# Recognising an SH3b domain with a minibinder

An exposed strand poses a double problem for a binding partner. Its backbone amides and carbonyls need new hydrogen bonds when water is displaced, while its side chains need a surface of matching shape and polarity. The target here, an SH3b domain-containing protein from Actinomycetes, presents such a strand near its C-terminus, bordered by largely polar loops.

Target sequence: MLLGGAVATASTASAATVGSGACTHQIKLNTDVYTTVKFRTGPGTGYTATGQLSKGTDVYWQCNKGDNGKPGAWGYVTVKSGAHKGKKGWVAAQYINVPMQLD

The starting minibinder has 92 residues: DIIRAVIRTLRRVIRKFRRELAATSDPEEARVLRTYIRKEEEFIRQLEEKLRNGSPVRSRMPGLDLGSLSPEASEAYSQQRNIFIKIMAALQ

Computed backbone of the complex, before any changes:
Amino acid sequence: MLLGGAVATASTASAATVGSGACTHQIKLNTDVYTTVKFRTGPGTGYTATGQLSKGTDVYWQCNKGDNGKPGAWGYVTVKSGAHKGKKGWVAAQYINVPMQLD
Amino acid sequence: DIIRAVIRTLRRVIRKFRRELAATSDPEEARVLRTYIRKEEEFIRQLEEKLRNGSPVRSRMPGLDLGSLSPEASEAYSQQRNIFIKIMAALQ
Repeated sequence: MLLGGAVATASTASAATVGSGACTHQIKLNTDVYTTVKFRTGPGTGYTATGQLSKGTDVYWQCNKGDNGKPGAWGYVTVKSGAHKGKKGWVAAQYINVPMQLD
Repeated sequence: DIIRAVIRTLRRVIRKFRRELAATSDPEEARVLRTYIRKEEEFIRQLEEKLRNGSPVRSRMPGLDLGSLSPEASEAYSQQRNIFIKIMAALQ
């Protein structure tokens, strides 16, 4: 008896919409983007770009789909500044800065 | 201490990238490697200043266009980036 079918049934209602459940690696860092990047509905270039995040836009980087340092990895972020503040979506992980702050 | 360990790690990665820079004939890979080496050398300087007089460090490991790197350089970058993510997450 697997109630996972109920979860799969509910989550497959929108194959075009991808949330943080697609992530394979947790990150959980506040940071910003290195350069202007497309802000997408899912983890891949095949997903619609709903806008762009300008260089330096603050994000909460929750998690990745894929290994962080390799091509093809995608970061799931919450935008913290700029025109898209408050929105959640996906950016290519290679363009997300790793913060190195020591007080 | 942790700052000296970070400096040692950065110097190791810089040596790897300098070897890749010397070996590449791809001008775009060379440009990316030089940029990354310069940023890491600046980070080392900030860390050394912190050891000397307690100055704060406000730096970040920049994103890179990984498609311009050799597989070996891309793997080195990935390893360093993953190590630093874990360090910074623990420091939050």

In this design, a binder strand running from Val57 to Met61 pairs with the backbone of target Val98, Met100 and Leu102. The binder's second helix meets target Met100 and Leu102, while its third helix reaches across to the target loop around Asn68. All structures and changes in binding described here are predictions, not measurements. Each trial makes one replacement in the incumbent, the best design so far, and is judged against it.

## The third helix and the paired strand

The first trial is I85F, a variant predicted to associate with the target less readily than the incumbent. Binder Ile85, on the third helix, nestles among target Ile27, Trp61, Asn68 and Val98. With phenylalanine there, the binder cannot be placed reliably, so the new contacts are unknown. Since both residues are nonpolar, the likely difficulty is fitting a broad, rigid ring into a space suited to a smaller, branched side chain.

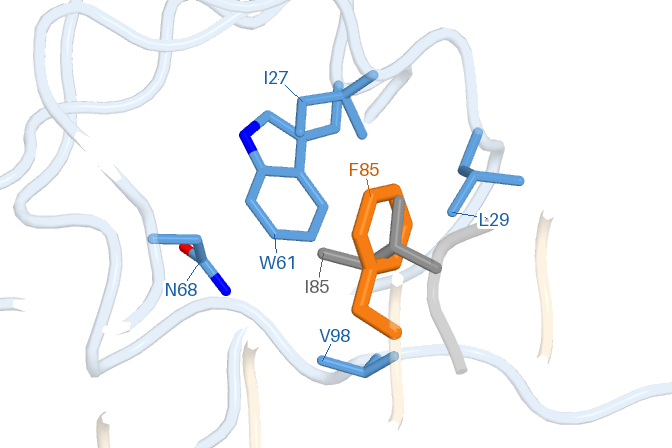
The I85F replacement near target Ile27, Trp61, Asn68 and Val98, with the old side chain in gray, the new one in orange and target residues in blue. In every panel, a dashed line is a polar contact in that particular model; a bond that most other predictions lack is treated as absent in the text.

If the binder is edited by R58Y, it is expected to bind about as strongly as before. Position 58 lies in the binder strand, but arginine and tyrosine alike only graze target Met100, Gln101 and Asp103. Exchanging a positive charge for an aromatic ring apparently matters little where contact is so light, and Arg58 stays.

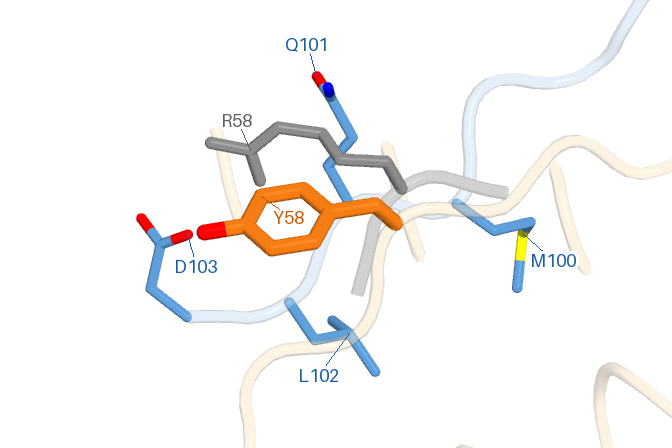
R58Y beside target Met100, Gln101, Leu102 and Asp103.

In terms of predicted binding, R81F is a step backward from the incumbent. From the third helix, binder Arg81 hydrogen-bonds to the backbone of target Ala93 and Ile96 and rests against Val98. The variant yields no dependable model of the complex. Phenylalanine could supply nonpolar contact, but it has no donors for backbone carbonyls, which plausibly accounts for the loss.

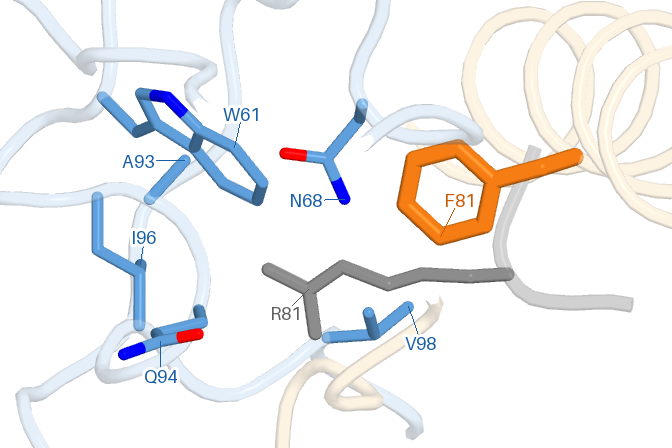
R81F with target Ala93, Gln94, Ile96 and Val98.

With R60E, computed binding holds steady. Arg60 of the binder strand forms a salt bridge with target Asp32, whereas the glutamate merely brushes Met100. Binder Met61 and Gly63 also lose their backbone hydrogen bonds to target Val98 and Asn97, and binder Pro62 leaves target Tyr34. Meanwhile, binder Gln92 gains packing and hydrogen bonds with target Asn30. These gains may offset the losses, so an even outcome need not mean an unchanged interface. The incumbent is retained.

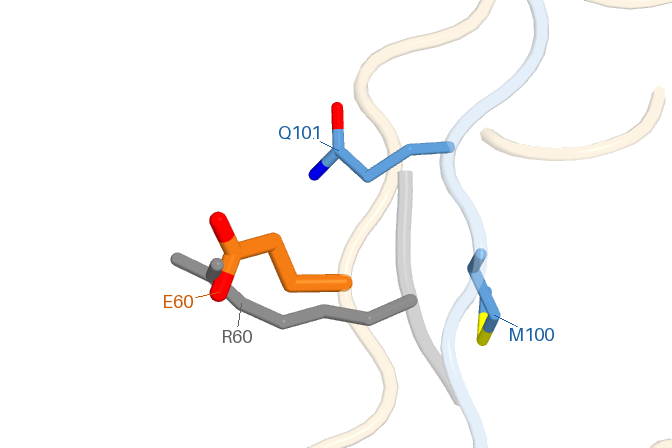
R60E near target Met100 and Gln101, with the old binder superimposed on the new pose.

The predicted outcome of M88G is no real change in binding. Met88, on the binder's third helix, lies against target Pro99 and Met100, while glycine makes only glancing contact with Leu29 and Pro99. Its neighbours may compensate: binder Ile87 now meets target Met100, binder Leu91 meets target Leu102, and binder Gln92 hydrogen-bonds to the backbone of target Asn30. The replacement is not carried forward.

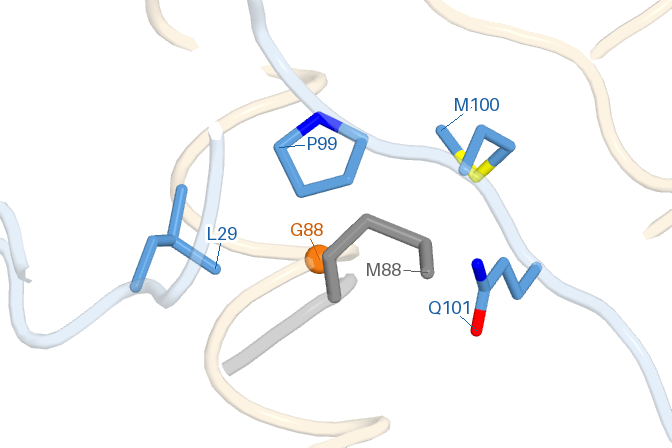
M88G alongside target Leu29, Pro99, Met100 and Gln101.

The R81Y variant is predicted to associate far less readily than the incumbent. No trustworthy bound arrangement emerges to show what becomes of the arginine's contacts with target Ala93, Ile96 and Val98. Tyrosine can donate a hydrogen bond, unlike phenylalanine, but a hydroxyl fixed on a ring is probably a poor substitute for a guanidinium group on a flexible chain.

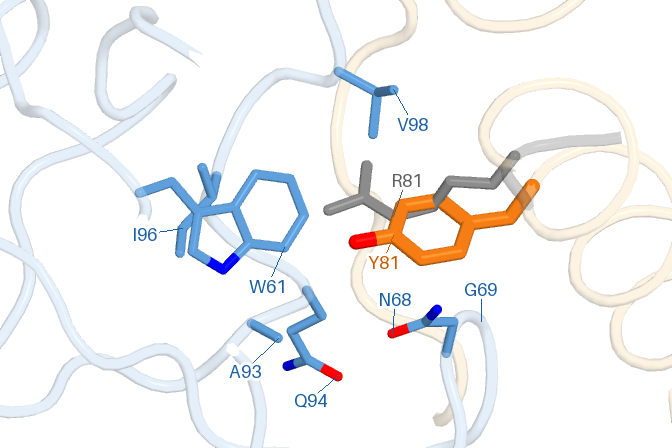
R81Y amid target Trp61, Asn68, Ala93, Ile96 and Val98.

## The strand opposite target Leu102

Edited by V57L, the binder is expected to bind less strongly. Binder Val57 both pairs with the backbone of target Leu102 and packs against that residue. The leucine variant's position on the target is uncertain. Leucine keeps the nonpolar character but moves the branch point outward, which may spoil the fit and weaken the local preference for a strand.

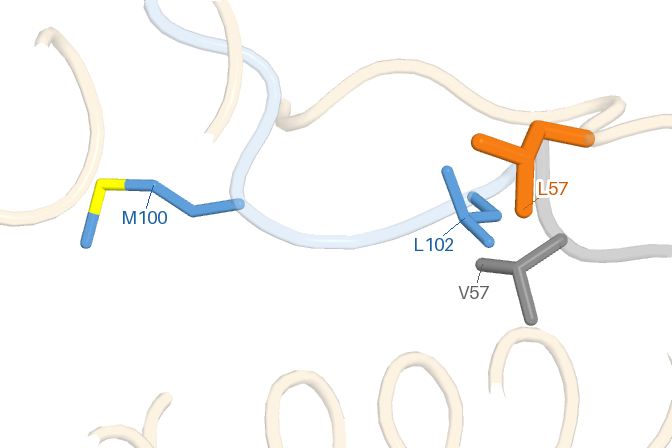
V57L next to target Met100 and Leu102.

For modelled binding, V57E is a step back from the incumbent. Again the complex is too uncertain for its contacts to be read. If the strand stayed in place, a carboxylate would take over valine's position beside target Leu102, presumably shedding water with little in return.

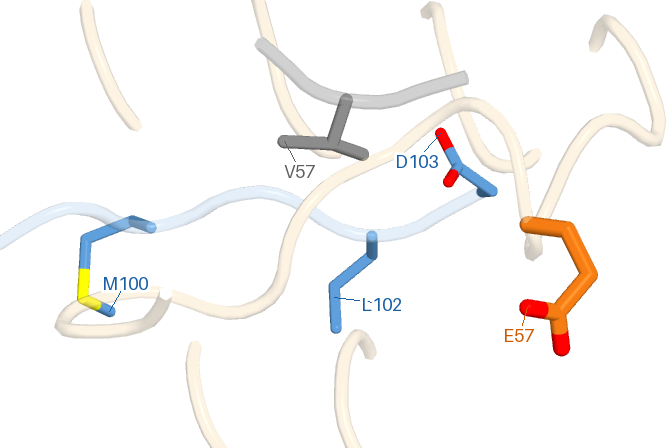
V57E near target Met100, Leu102 and Asp103, with the variant overlaid on the earlier design's pose.

With V57N, predicted binding deteriorates. There is no reliable pose to show whether the pairing with target Leu102 survives. Asparagine is neutral and fairly close to valine in size, so neither charge nor bulk alone explains this series. The position seems to favor valine's combination of a nonpolar surface and branching next to the backbone.

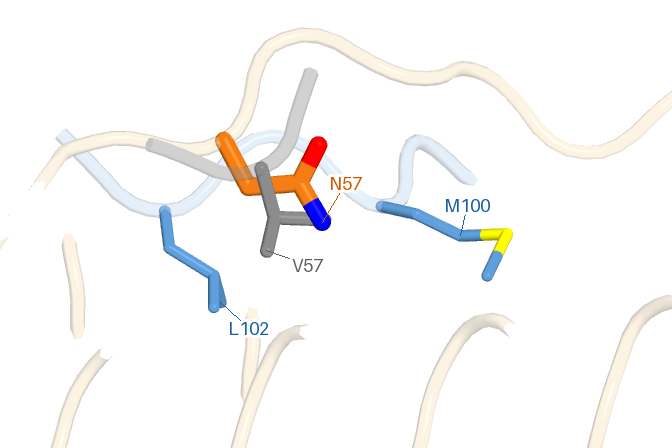
V57N with target Met100 and Leu102.

## The target's Asn68 loop and nonpolar surfaces

The computed outcome of N82S is a gain in binding. Asn82, on the binder's third helix, hydrogen-bonds to target Asp67 and lies against Asn68. Serine does the same, so the contacts do not explain the gain, although a smaller side chain might make them with less strain. The N82S variant becomes the incumbent.

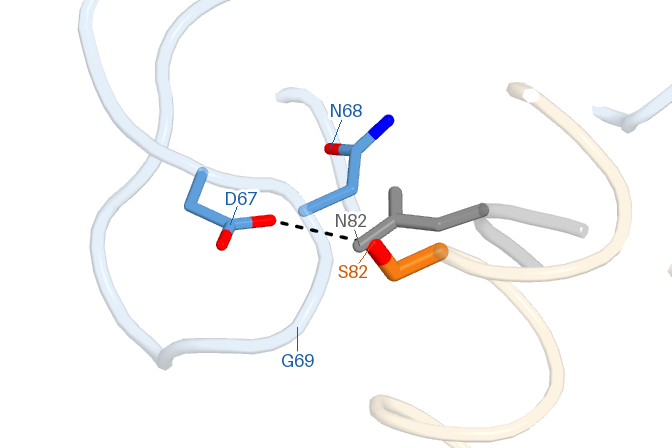
N82S beside target Asp67, Asn68 and Gly69.

The F43W variant is predicted to associate about as readily as this new incumbent. Phe43, on the binder's second helix, touches target Met100, whereas tryptophan keeps no consistent contact with the target. Elsewhere, the backbone of binder Leu64 gains a hydrogen bond to target Gln94. Either that bond compensates or the phenylalanine contact contributes little. Tryptophan is not adopted.

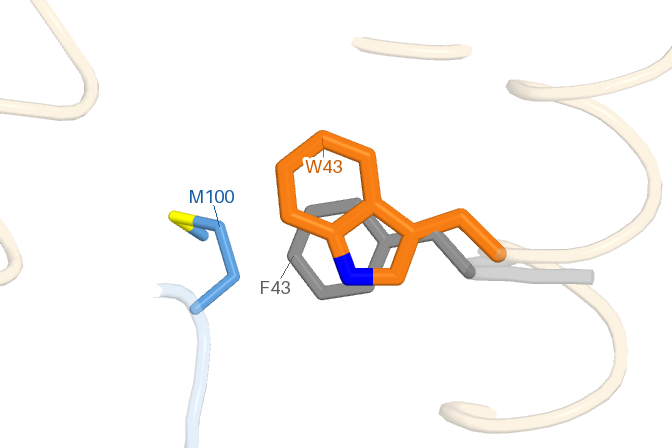
F43W and target Met100.

If the incumbent is edited by V57M, it is expected to bind less strongly. Methionine preserves both the backbone pairing and the packing with target Leu102. Binder Arg60, Met61 and Leu91 even gain contact with target Pro99, Met100 and Leu102, respectively, so the loss is not evident from the contacts. Like the other replacements at this position, however, methionine lacks the β-branch that inclines valine toward an extended backbone.

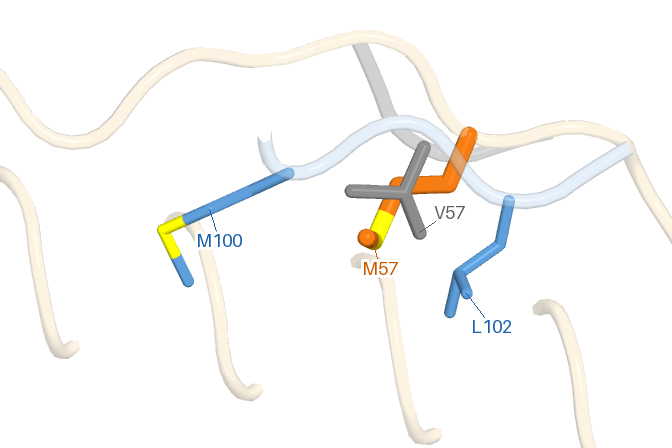
V57M alongside target Met100 and Leu102.

In terms of predicted binding, I85R is a large step backward. The isoleucine's seat among target Ile27, Trp61, Asn68 and Val98 is mostly nonpolar, and the arginine variant cannot be positioned with confidence. A long, charged side chain would probably be both crowded and poorly solvated there. Together with I85F, this suggests that the site selects for shape as well as low polarity.

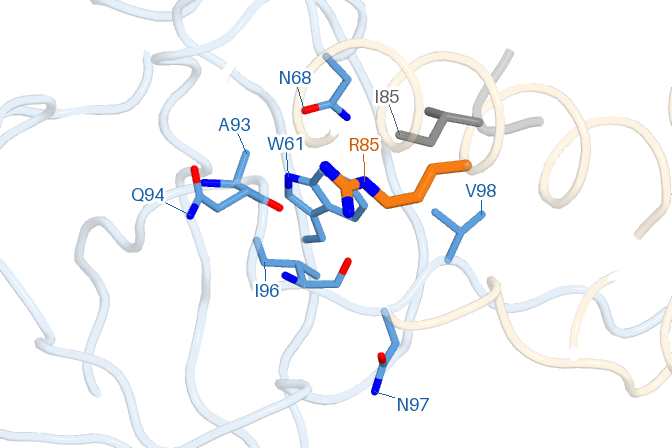
I85R near target Trp61, Asn68 and Val98, with the variant superimposed on the earlier design's pose.

When R81F is tried again, now alongside Ser82, computed binding deteriorates sharply. In the incumbent, Arg81 hydrogen-bonds to the backbone of target Ala93 and Ile96 and leans on Gln94 and Val98. Phenylalanine once more leaves the complex ill defined. The apparent need for the arginine's donors thus persists with either asparagine or serine next door.

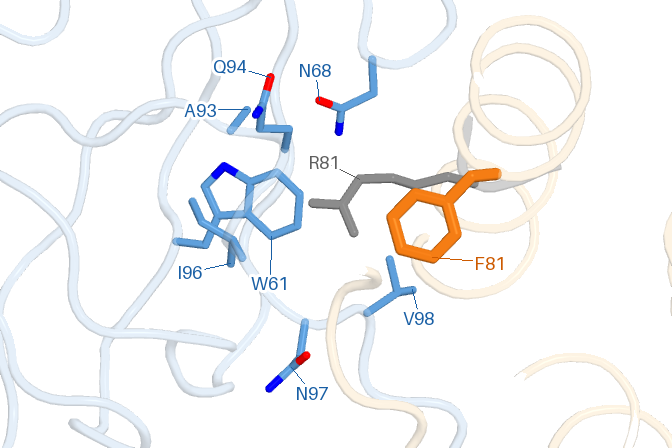
R81F among target Ala93, Gln94, Ile96 and Val98, with the variant overlaid on the earlier design's pose.

## The binder helices near target Met100

The predicted outcome of F43L is a large gain in binding. Leucine keeps the contact that phenylalanine makes with target Met100. In addition, binder Met88 meets target Gln101, and the backbone of binder Leu64 gains a hydrogen bond to target Gln94. That bond also appears with F43W, which brings no gain, so it is unlikely to be the whole explanation. A smaller aliphatic side chain may let the helix settle more comfortably while still reaching the methionine. F43L joins N82S in the incumbent.

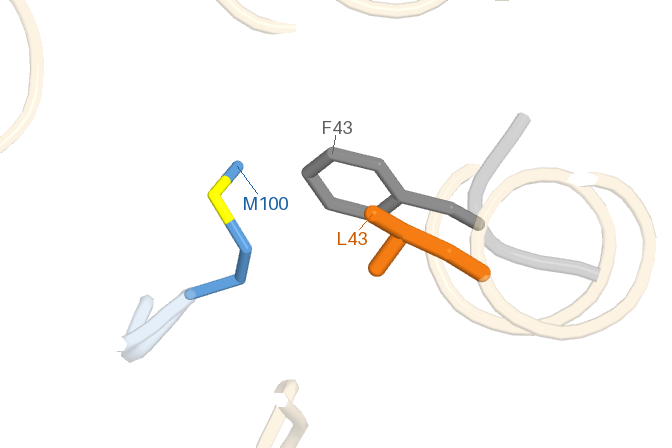
F43L beside target Met100.

The V6M variant is predicted to associate far more readily than the incumbent. Position 6 is on the binder's first helix, and neither valine nor methionine makes more than fleeting contact with target Met100. Binder Val57 gains packing against that target residue, while the recently added bond from binder Leu64 to target Gln94 disappears. These changes hardly account for so large an effect, which may arise indirectly through packing within the binder. V6M is carried forward.

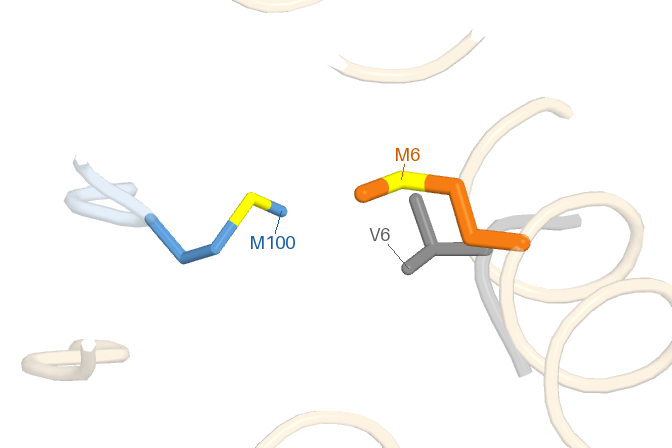
V6M with target Met100.

## The binder loop beside target Asn97

If the binder is edited by G63D, it is expected to bind far less strongly. Gly63, in the loop after the binder strand, makes a backbone hydrogen bond to target Asn97. Aspartate loses this bond and lies against target Tyr34, which binder Pro62 no longer contacts. Binder Val57 and Arg60 also lose their packing with target Met100 and Pro99, although binder Met6 gains contact with Met100. Glycine permits close approaches and backbone angles that are difficult for other residues, so adding a charged side chain plausibly disturbs both loop and strand. Gly63 is retained.

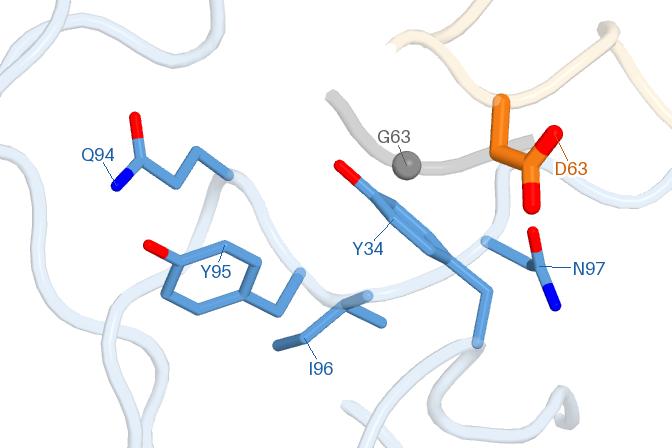
G63D near target Tyr34, Gln94, Tyr95, Ile96 and Asn97.

## The interface as a whole

The best design of the series carries V6M, F43L and N82S. It is predicted to bind far better than the starting design, and its interface is modelled with confidence.

Final sequence: DIIRAMIRTLRRVIRKFRRELAATSDPEEARVLRTYIRKEEELIRQLEEKLRNGSPVRSRMPGLDLGSLSPEASEAYSQQRSIFIKIMAALQ

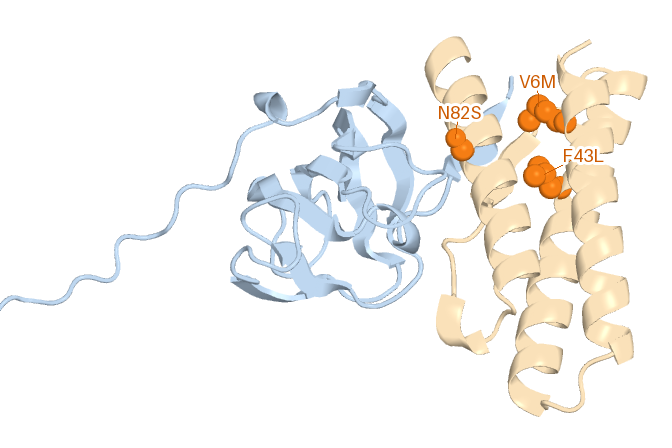
The whole final complex, with the target in pale blue, the binder in pale orange and the side chains that differ from the start as orange spheres.

The predictions favor a binder that pairs a strand with target Val98, Met100 and Leu102, then continues into a loop whose backbone meets target Asn97 and Gln94. Along this stretch, binder position 57 prefers compact, β-branched valine to longer or polar side chains, and position 63 strongly prefers glycine to aspartate.

On the binder's third helix, the favored residues are arginine at 81 to donate hydrogen bonds to the target backbone, a small polar serine at 82 beside target Asn68, and isoleucine at 85 against target Ile27, Trp61 and Val98. Near target Met100, leucine is preferred to an aromatic ring at binder position 43, and methionine to valine at position 6. Binder positions 58, 60 and 88 each tolerate the replacement tried in the starting design, although all make clear contacts in the final one.

For predicted binding, the choices to avoid are aromatic rings at 81, a ring or a long charged side chain at 85, the loss of valine at 57, and aspartate in place of the loop glycine at 63.